Designing a nanobody against a Flavobacteriaceae histidine kinase

Target, a histidine kinase from Flavobacteriaceae, possibly a single domain: METPNLNYINDLSGDNQEFKNKLIGILKRELPLEVELYENELKNGDYIQAALAVHKLKHKVSILGLEKSYYIASDYEDNLKEKSLVLKEDFENLLKAMQEFVIQL

Starting nanobody, numbered sequentially along its chain: EVQLVESGGGLVQAGGSLRLFCAASGFTFELALMAWLRQAPGKRREWVALILGSGSTAYADSVKDRFTISRDNAKNTVSLQMNSLKPEDTAIYFCARLDLRGRLLWGQGTQVTVSS

The two are predicted to dock like this:
Amino acid sequence: METPNLNYINDLSGDNQEFKNKLIGILKRELPLEVELYENELKNGDYIQAALAVHKLKHKVSILGLEKSYYIASDYEDNLKEKSLVLKEDFENLLKAMQEFVIQL
Amino acid sequence: EVQLVESGGGLVQAGGSLRLFCAASGFTFELALMAWLRQAPGKRREWVALILGSGSTAYADSVKDRFTISRDNAKNTVSLQMNSLKPEDTAIYFCARLDLRGRLLWGQGTQVTVSS
């Protein structure tokens, strides 16, 4: 089962702790805001805006080393554009895992 | 094959400006985190700026407010606008990226020399 990790971040930063800390800082600041945006757009029934919010979140999926889960997010984004909620639970479980991981950093 | 090619370096007087370019090929550029690093003679390589696929950026404190990293996903390029250059900015500048599989690649570098 694929889990969030720092492999992507560590390979880029090497032993440069300042660089790593700034990248983690971006994740800590932006991830909760982007999740909230997604949740609000979906709650309001604005499926196109929810898909745009999922699109932004895909970049964070990638940065957290979630190579396979990226495609789940991509498929869910496409489903939302067609007003379908197929993969919603899978995607939201992914977001929960990402937020829990980022809090502990 | 994945390649990163830096260009735009040269000799410039202190206070001047240069724009560096990095041409990327052989990977899914839109998703890649891109960075600029530099290495001055006798010093360790240090990061300068990063830009995420989302467009979010971060800068080393030494270049903040003077340098701007940007990306053009249509052209697969990253650039570094360097303003208010100082002699301590003299270095070889390297473009770097990390793909979704965790592979890290560096270019050959481009020399920037800032004279007083």

All structures and binding outcomes here are computed predictions, not laboratory measurements.

Q: What do A35I, A58W and D99Y do to the starting nanobody? Ala35 in CDR1 has no steady contact, Ala58 in CDR2 rests against target Lys22, and Asp99 in CDR3 grazes target Tyr8.

A: Computed binding goes down, and the start remains the running best. No reliable placement emerges. Each mutation adds bulk, so crowding is a plausible cause.

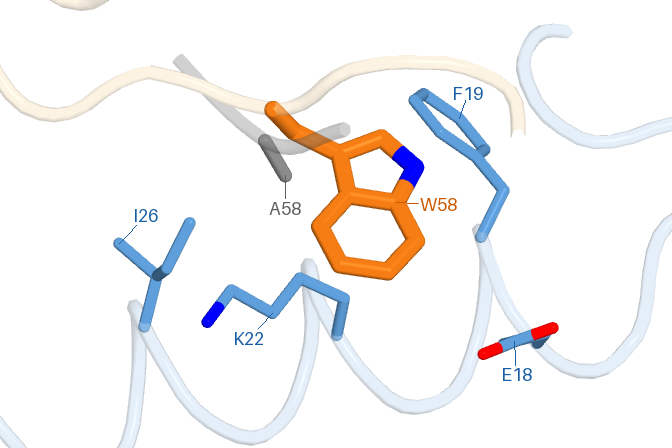
A58W near target Glu18, Phe19, Lys22 and Ile26, with the old side chain gray, the new one orange and target residues blue. Throughout, dashed lines are the polar contacts of just the one model drawn; the discussion ignores those that don't recur across predictions.

Q: How does CDR2 take G53V, S54R and S56M? Gly53 brushes target His59, Ser54 lies against it, and Ser56 hydrogen-bonds to target Glu30.

A: Computed binding goes down sharply, and the design is dropped. Its position on the target is uncertain. Methionine cannot replace the serine's hydrogen bond, and the larger residues may not fit.

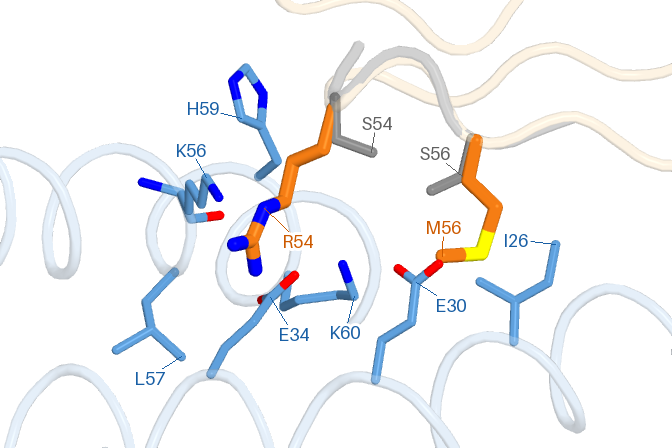
S54R and S56M overlaid on the earlier pose, near target Glu30, Glu34 and His59.

Q: What about L33I, L52I and D99Y? Leu33 in CDR1 touches target Leu12, Leu52 in CDR2 touches target Ile63, and Asp99 skims target Tyr8.

A: Computed binding holds about steady, so the running best stays. Ile33 meets target Tyr8 and Ile63, Ile52 keeps its partner, and Tyr99 makes only light contact. Trading between similar hydrophobic side chains probably preserves the packing.

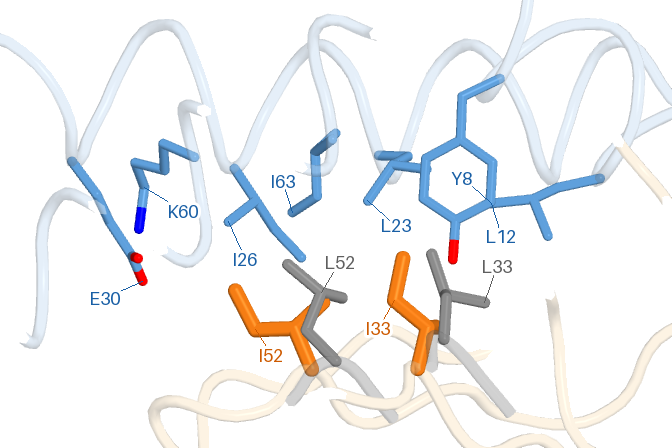
L52I and L33I among target Tyr8, Leu12, Leu23 and Ile63.

Q: What follows from L52K, G53R and L100V? Leu52 and Gly53 sit by target Ile63 and His59 respectively, while Leu100 in CDR3 grazes target Ser62 and Glu67.

A: The design is discarded, as computed binding goes far down. No dependable pose is found. Placing a charged lysine against a hydrophobic partner may be part of the cost.

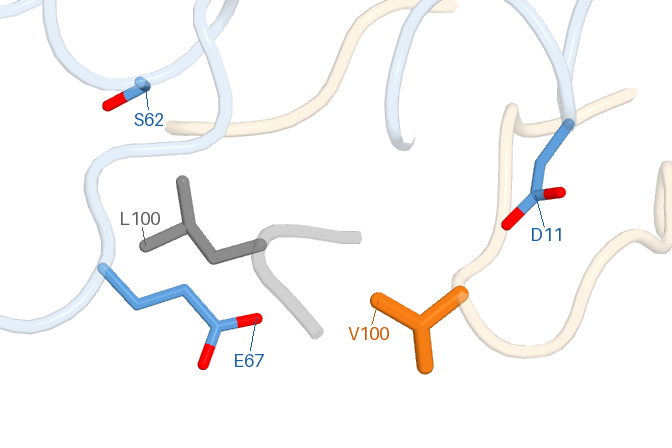
L100V overlaid on the earlier pose, near target Asp11, Ser62 and Glu67.

Q: What happens with S54A and S56G? These CDR2 serines contact target His59 and Glu30 respectively.

A: Computed binding goes down, and the serines stay. The complex cannot be placed with confidence. Neither replacement adds bulk, which suggests that the hydroxyl groups matter.

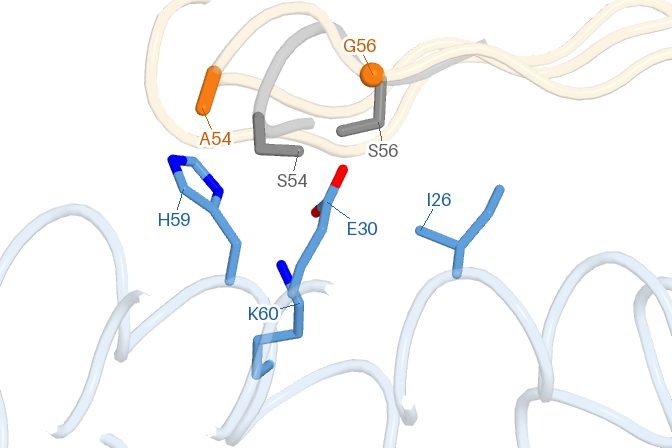
S54A and S56G near target Ile26, Glu30 and His59.

Q: How do S56I and L98I fare? Ser56 bonds to target Glu30, while Leu98 in CDR3 nestles against target Tyr8 and Leu12 and makes a backbone hydrogen bond to that tyrosine.

A: Down goes computed binding, leaving the running best unchanged. The pose is unresolved, though the missing hydroxyl at 56 is again a suspect.

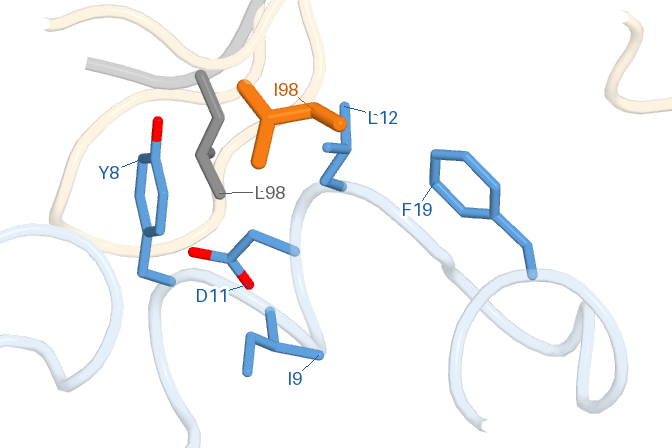
L98I overlaid on the earlier pose, near target Tyr8, Leu12 and Phe19.

Q: What comes of S54N and A58D in CDR2? Ser54 leans on target His59, and Ala58 on target Lys22.

A: Computed binding goes down, and neither mutation is kept. There is no trustworthy pose to explain it. Aspartate could pair with the lysine, but might also be repelled by nearby target Glu18.

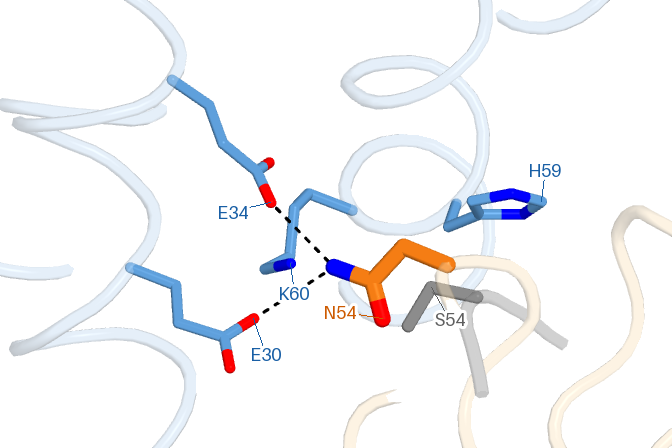
S54N near target Glu30, Glu34, His59 and Lys60.

Q: What do L100F and R101P do in CDR3? Leu100 lightly touches target Ser62 and Glu67, and Arg101 lies along that glutamate.

A: Computed binding goes up, making this the running best. Phe100 settles on target Tyr70, while Pro101 brushes target Glu67 and Tyr71. Binder Ser54 gains a hydrogen bond to target Glu30, though binder Leu52 and Leu98 lose some packing. Proline may stiffen the loop as the ring finds an aromatic partner, but their effects cannot be separated.

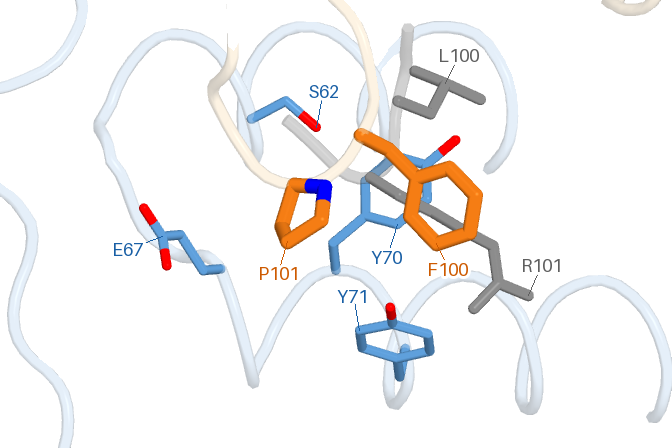
L100F and R101P near target Glu67, Tyr70 and Tyr71, with the old binder overlaid on the new pose.

Q: How do T28N, S54R and G102I compare? Thr28 in CDR1 skims target His55 and His59, Ser54 bonds to target Glu30, and Gly102 in CDR3 grazes target Tyr8 and Ser62.

A: They are set aside because computed binding goes down. Asn28 and Ile102 find no steady partner, and Arg54 only brushes target Glu34. A loose approach of opposite charges seems a poor substitute for serine's hydrogen bond.

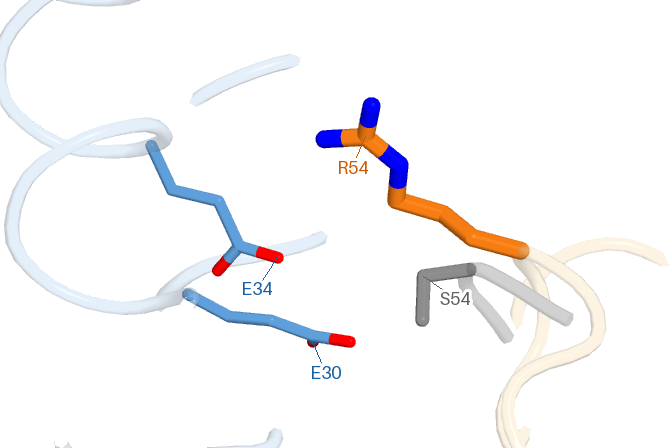
S54R near target Glu30 and Glu34.

Q: What results from L31Y, F100L and G102N? Leu31 in CDR1 rests on target His55 and Lys56, Phe100 on target Tyr70, and Gly102 lies loosely by target Tyr8 and Ser62.

A: This becomes the running best, with computed binding going up. Tyr31 spreads across target Leu52, His55, Lys56 and His59. Asn102 meets target Tyr8 and hydrogen-bonds to target Glu67, and binder Glu30 now packs against target His55. The broader contact may explain the gain. Leu100 still reaches target Tyr70, so that contact needs no ring.

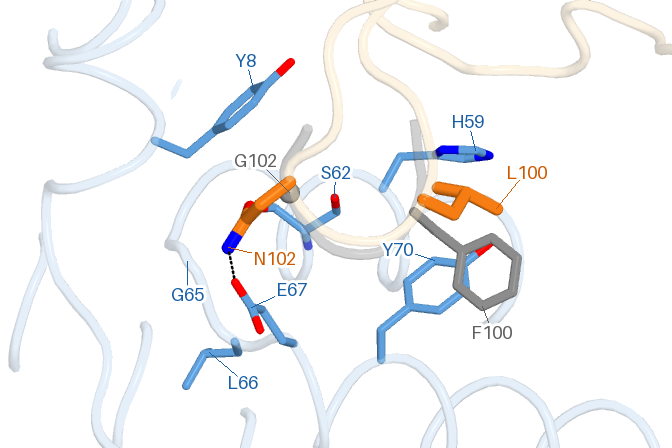
F100L and G102N near target Tyr8, Ser62, Glu67 and Tyr70.

Q: What is the effect of E30T, Y59L and L100K? The binder's Glu30, in CDR1, hydrogen-bonds to target His55. Tyr59 in CDR2 bonds through its backbone to target Lys22, and Leu100 touches target Tyr70.

A: Computed binding goes down, and none is retained. Leu59 preserves the backbone bond, but Thr30 loses the histidine, and Lys100 trades its packing for a backbone bond to target Tyr8. Threonine is probably too short, and lysine less suited to an aromatic surface.

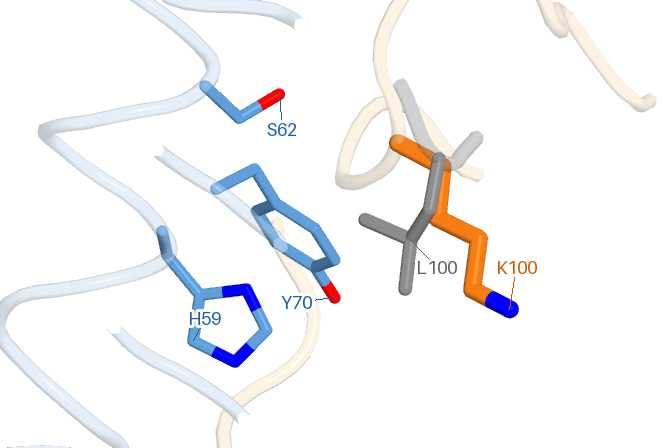
L100K near target His59, Ser62 and Tyr70.

Q: How about Y31F, P101G and L104V? Tyr31 covers the patch around target His55. In CDR3, Pro101 sits against target Glu67, and Leu104 against target Leu12.

A: The running best stands, since computed binding goes down. Phe31 holds only target His55 and His59, Gly101 makes glancing contacts, and Val104 touches target Asp11 and Leu12. A more flexible CDR3 may contribute to the loss.

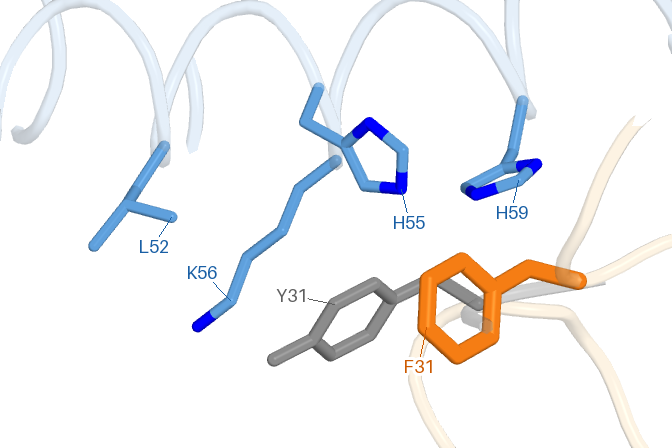
Y31F beside target Leu52, His55, Lys56 and His59.

Q: What do Y31W, N102G and R103K bring? Tyr31 spans target Leu52, His55, Lys56 and His59. In CDR3, Asn102 engages target Tyr8 and Glu67, and Arg103 skims that tyrosine.

A: Computed binding goes down, so they are left behind. Trp31 retains only target His55 and Lys56, Gly102 loses the bond to target Glu67, and Lys103 stays peripheral. Binder Glu30 no longer packs on target His55, perhaps displaced by the larger ring next door.

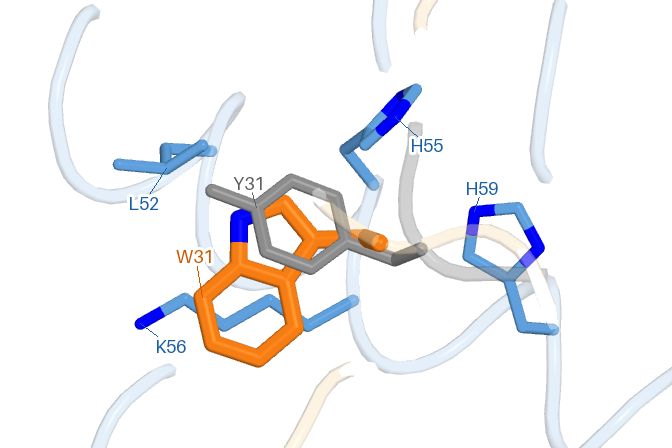
Y31W beside target Leu52, His55, Lys56 and His59.

Q: And Y31W together with L100V and L104W? Tyr31 lies over target His55 and its neighbors, Leu100 on target Tyr70, and Leu104 on target Leu12.

A: Computed binding goes down, and the running best is unchanged. Trp31 adds a backbone bond to target His59 and Trp104 reaches target Asp11 and Leu12, but binder Glu30 again loses packing. Val100 merely grazes target Tyr70, probably because it is too short.

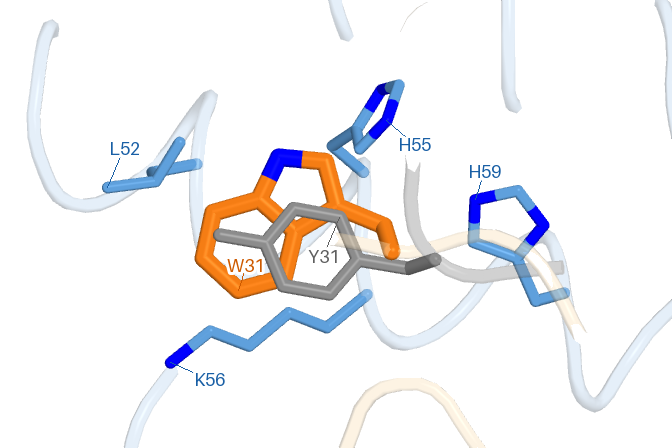
Y31W with target Leu52, His55, Lys56 and His59.

Q: Where do L50M, L98G and D99E lead? Leu50 in CDR2 contacts target Phe19, Leu98 contacts target Tyr8 and Ile63, and Asp99 brushes target Tyr8 and Ser62.

A: With computed binding going down, the design is passed over. Met50 extends to target Leu23 and Glu99 barely engages, while Gly98 offers only a backbone bond to target Tyr8. Removing the leucine likely leaves a hydrophobic gap.

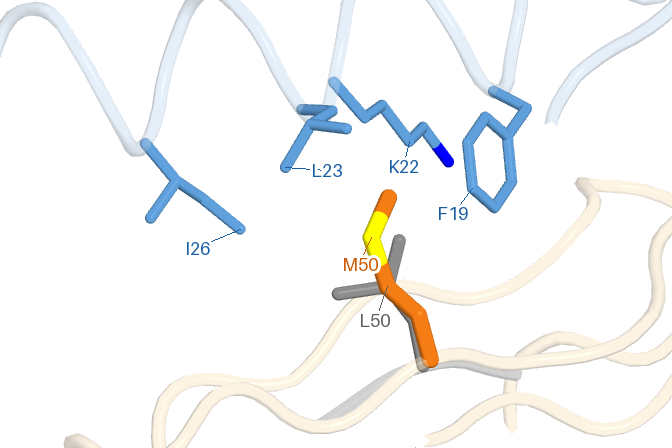
L50M near target Phe19, Lys22, Leu23 and Ile26.

Q: What happens with A32T and S56I? Ala32 in CDR1 just touches target His59, while Ser56 rests on target Ile26 and bonds to target Glu30.

A: Computed binding goes down steeply, and both are rejected. Thr32 adds little, and Ile56 presses on the glutamate without a hydrogen bond. Binder Glu30, Tyr31 and Leu100 also lose packing. A hydrophobic group against a carboxylate plausibly unsettles the wider interface.

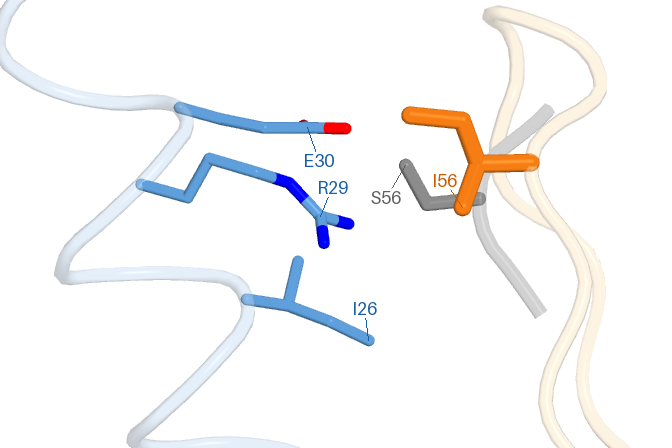
S56I near target Ile26, Arg29 and Glu30.

Q: How does CDR3 respond to P101G and N102H? Both original residues contact target Glu67, and Asn102 also meets target Tyr8.

A: Computed binding goes down a long way, so the running best stays. Neither new residue holds a steady contact. Without proline, the loop may lose the shape that presents it to the target.

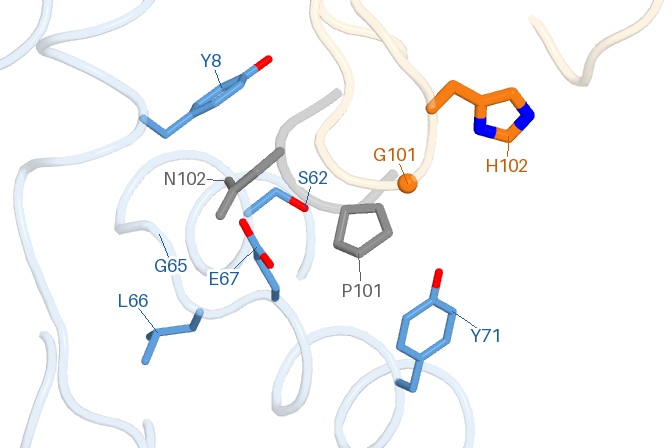
P101G and N102H near target Tyr8, Ser62, Glu67 and Tyr71.

Q: What do Y31F, A32P and N102G do together? Tyr31 covers the target His55 patch, Ala32 grazes target His59, and Asn102 engages target Tyr8 and Glu67.

A: Computed binding goes up greatly, giving a new running best. Phe31 only brushes target His59, but Pro32 packs against it and target Ile63, and Gly102 makes a backbone bond to target Tyr8. Binder Glu30 and Leu100 also close on that histidine, and binder Leu52 meets target Leu23. The other mutations each appeared in losing designs, so Pro32 is a likely contributor, although it is not tested alone.

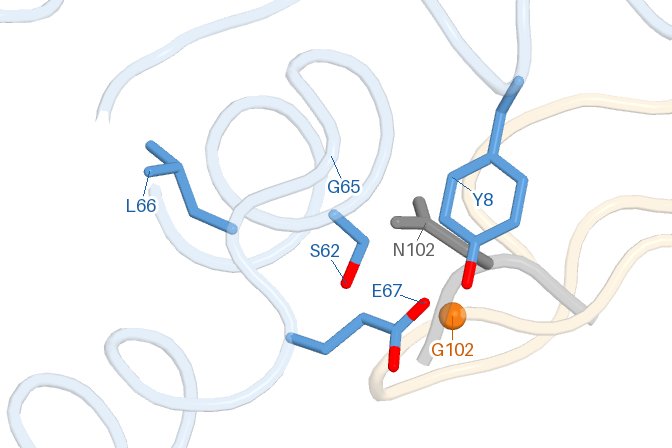
N102G near target Tyr8, Ser62 and Glu67.

Q: What comes of F31Y, P32A and L100V? Phe31 skims target His59, Pro32 rests on target His59 and Ile63, and Leu100 on target His59 and Tyr70.

A: Computed binding goes down heavily, and the mutations are not kept. Tyr31 regains target Leu52, His55 and Lys56, but Ala32 and Val100 make only faint contacts, and binder Glu30 loses its bond to target His55 and its packing on both histidines. New contacts from binder Leu98 and Asp99 apparently cannot replace the close fit around target His59.

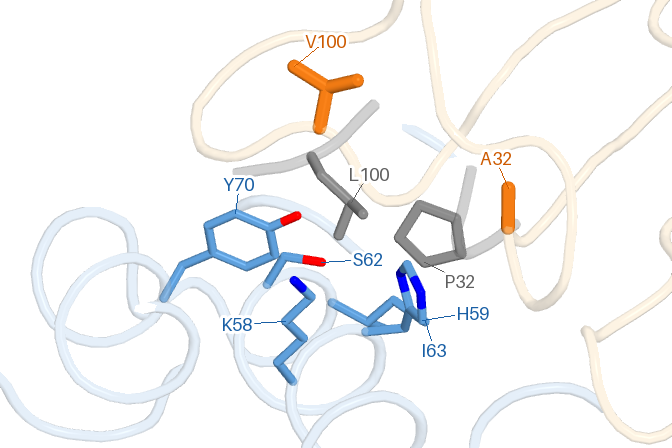
L100V and P32A near target His59, Ser62, Ile63 and Tyr70.

The best design overall comes from the Y31F, A32P and N102G step. It differs from the start by L31F, A32P and R101P, with far higher computed binding and a confidently predicted interface.

Final nanobody: EVQLVESGGGLVQAGGSLRLFCAASGFTFEFPLMAWLRQAPGKRREWVALILGSGSTAYADSVKDRFTISRDNAKNTVSLQMNSLKPEDTAIYFCARLDLPGRLLWGQGTQVTVSS

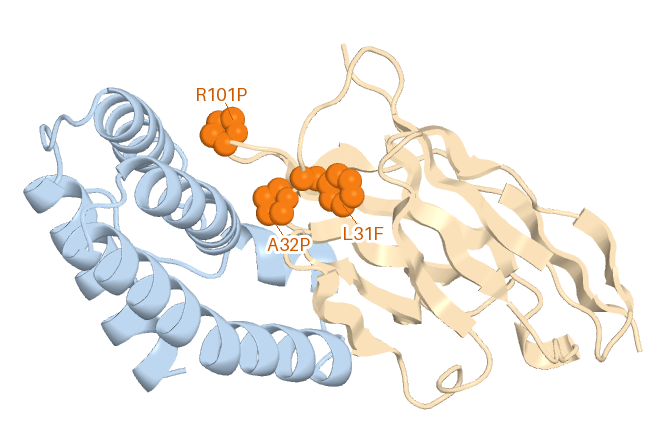
The final complex, with the target pale blue, the binder pale orange and side chains that differ from the start as orange spheres.

Q: What does this target want from a binder?

A: The predictions favor a close fit around target His59, supplied by binder Pro32, Leu100 and Glu30, whose long polar side chain hydrogen-bonds to both target His55 and His59. Binder Pro101 rests on target Tyr70 and Tyr71, and Gly102 offers its backbone to target Tyr8.

They also favor hydrophobic side chains at binder positions 33, 47, 50, 52, 98, 104 and 106, covering target Tyr8, Leu12, Phe19, Leu23, Ile26 and Ile63. Small hydroxyl-bearing Ser54 and Ser56 suit target Glu30. In the framework, binder Arg44 and Asp61 form salt bridges with target Asp15 and Lys22 respectively.

Since the mutations come in groups, the cautions are inferences. The predictions argue against replacing either serine, putting glycine at 98 or 101, valine or lysine at 100, tryptophan at 31, lysine at 52, or a bulky or acidic residue at 58.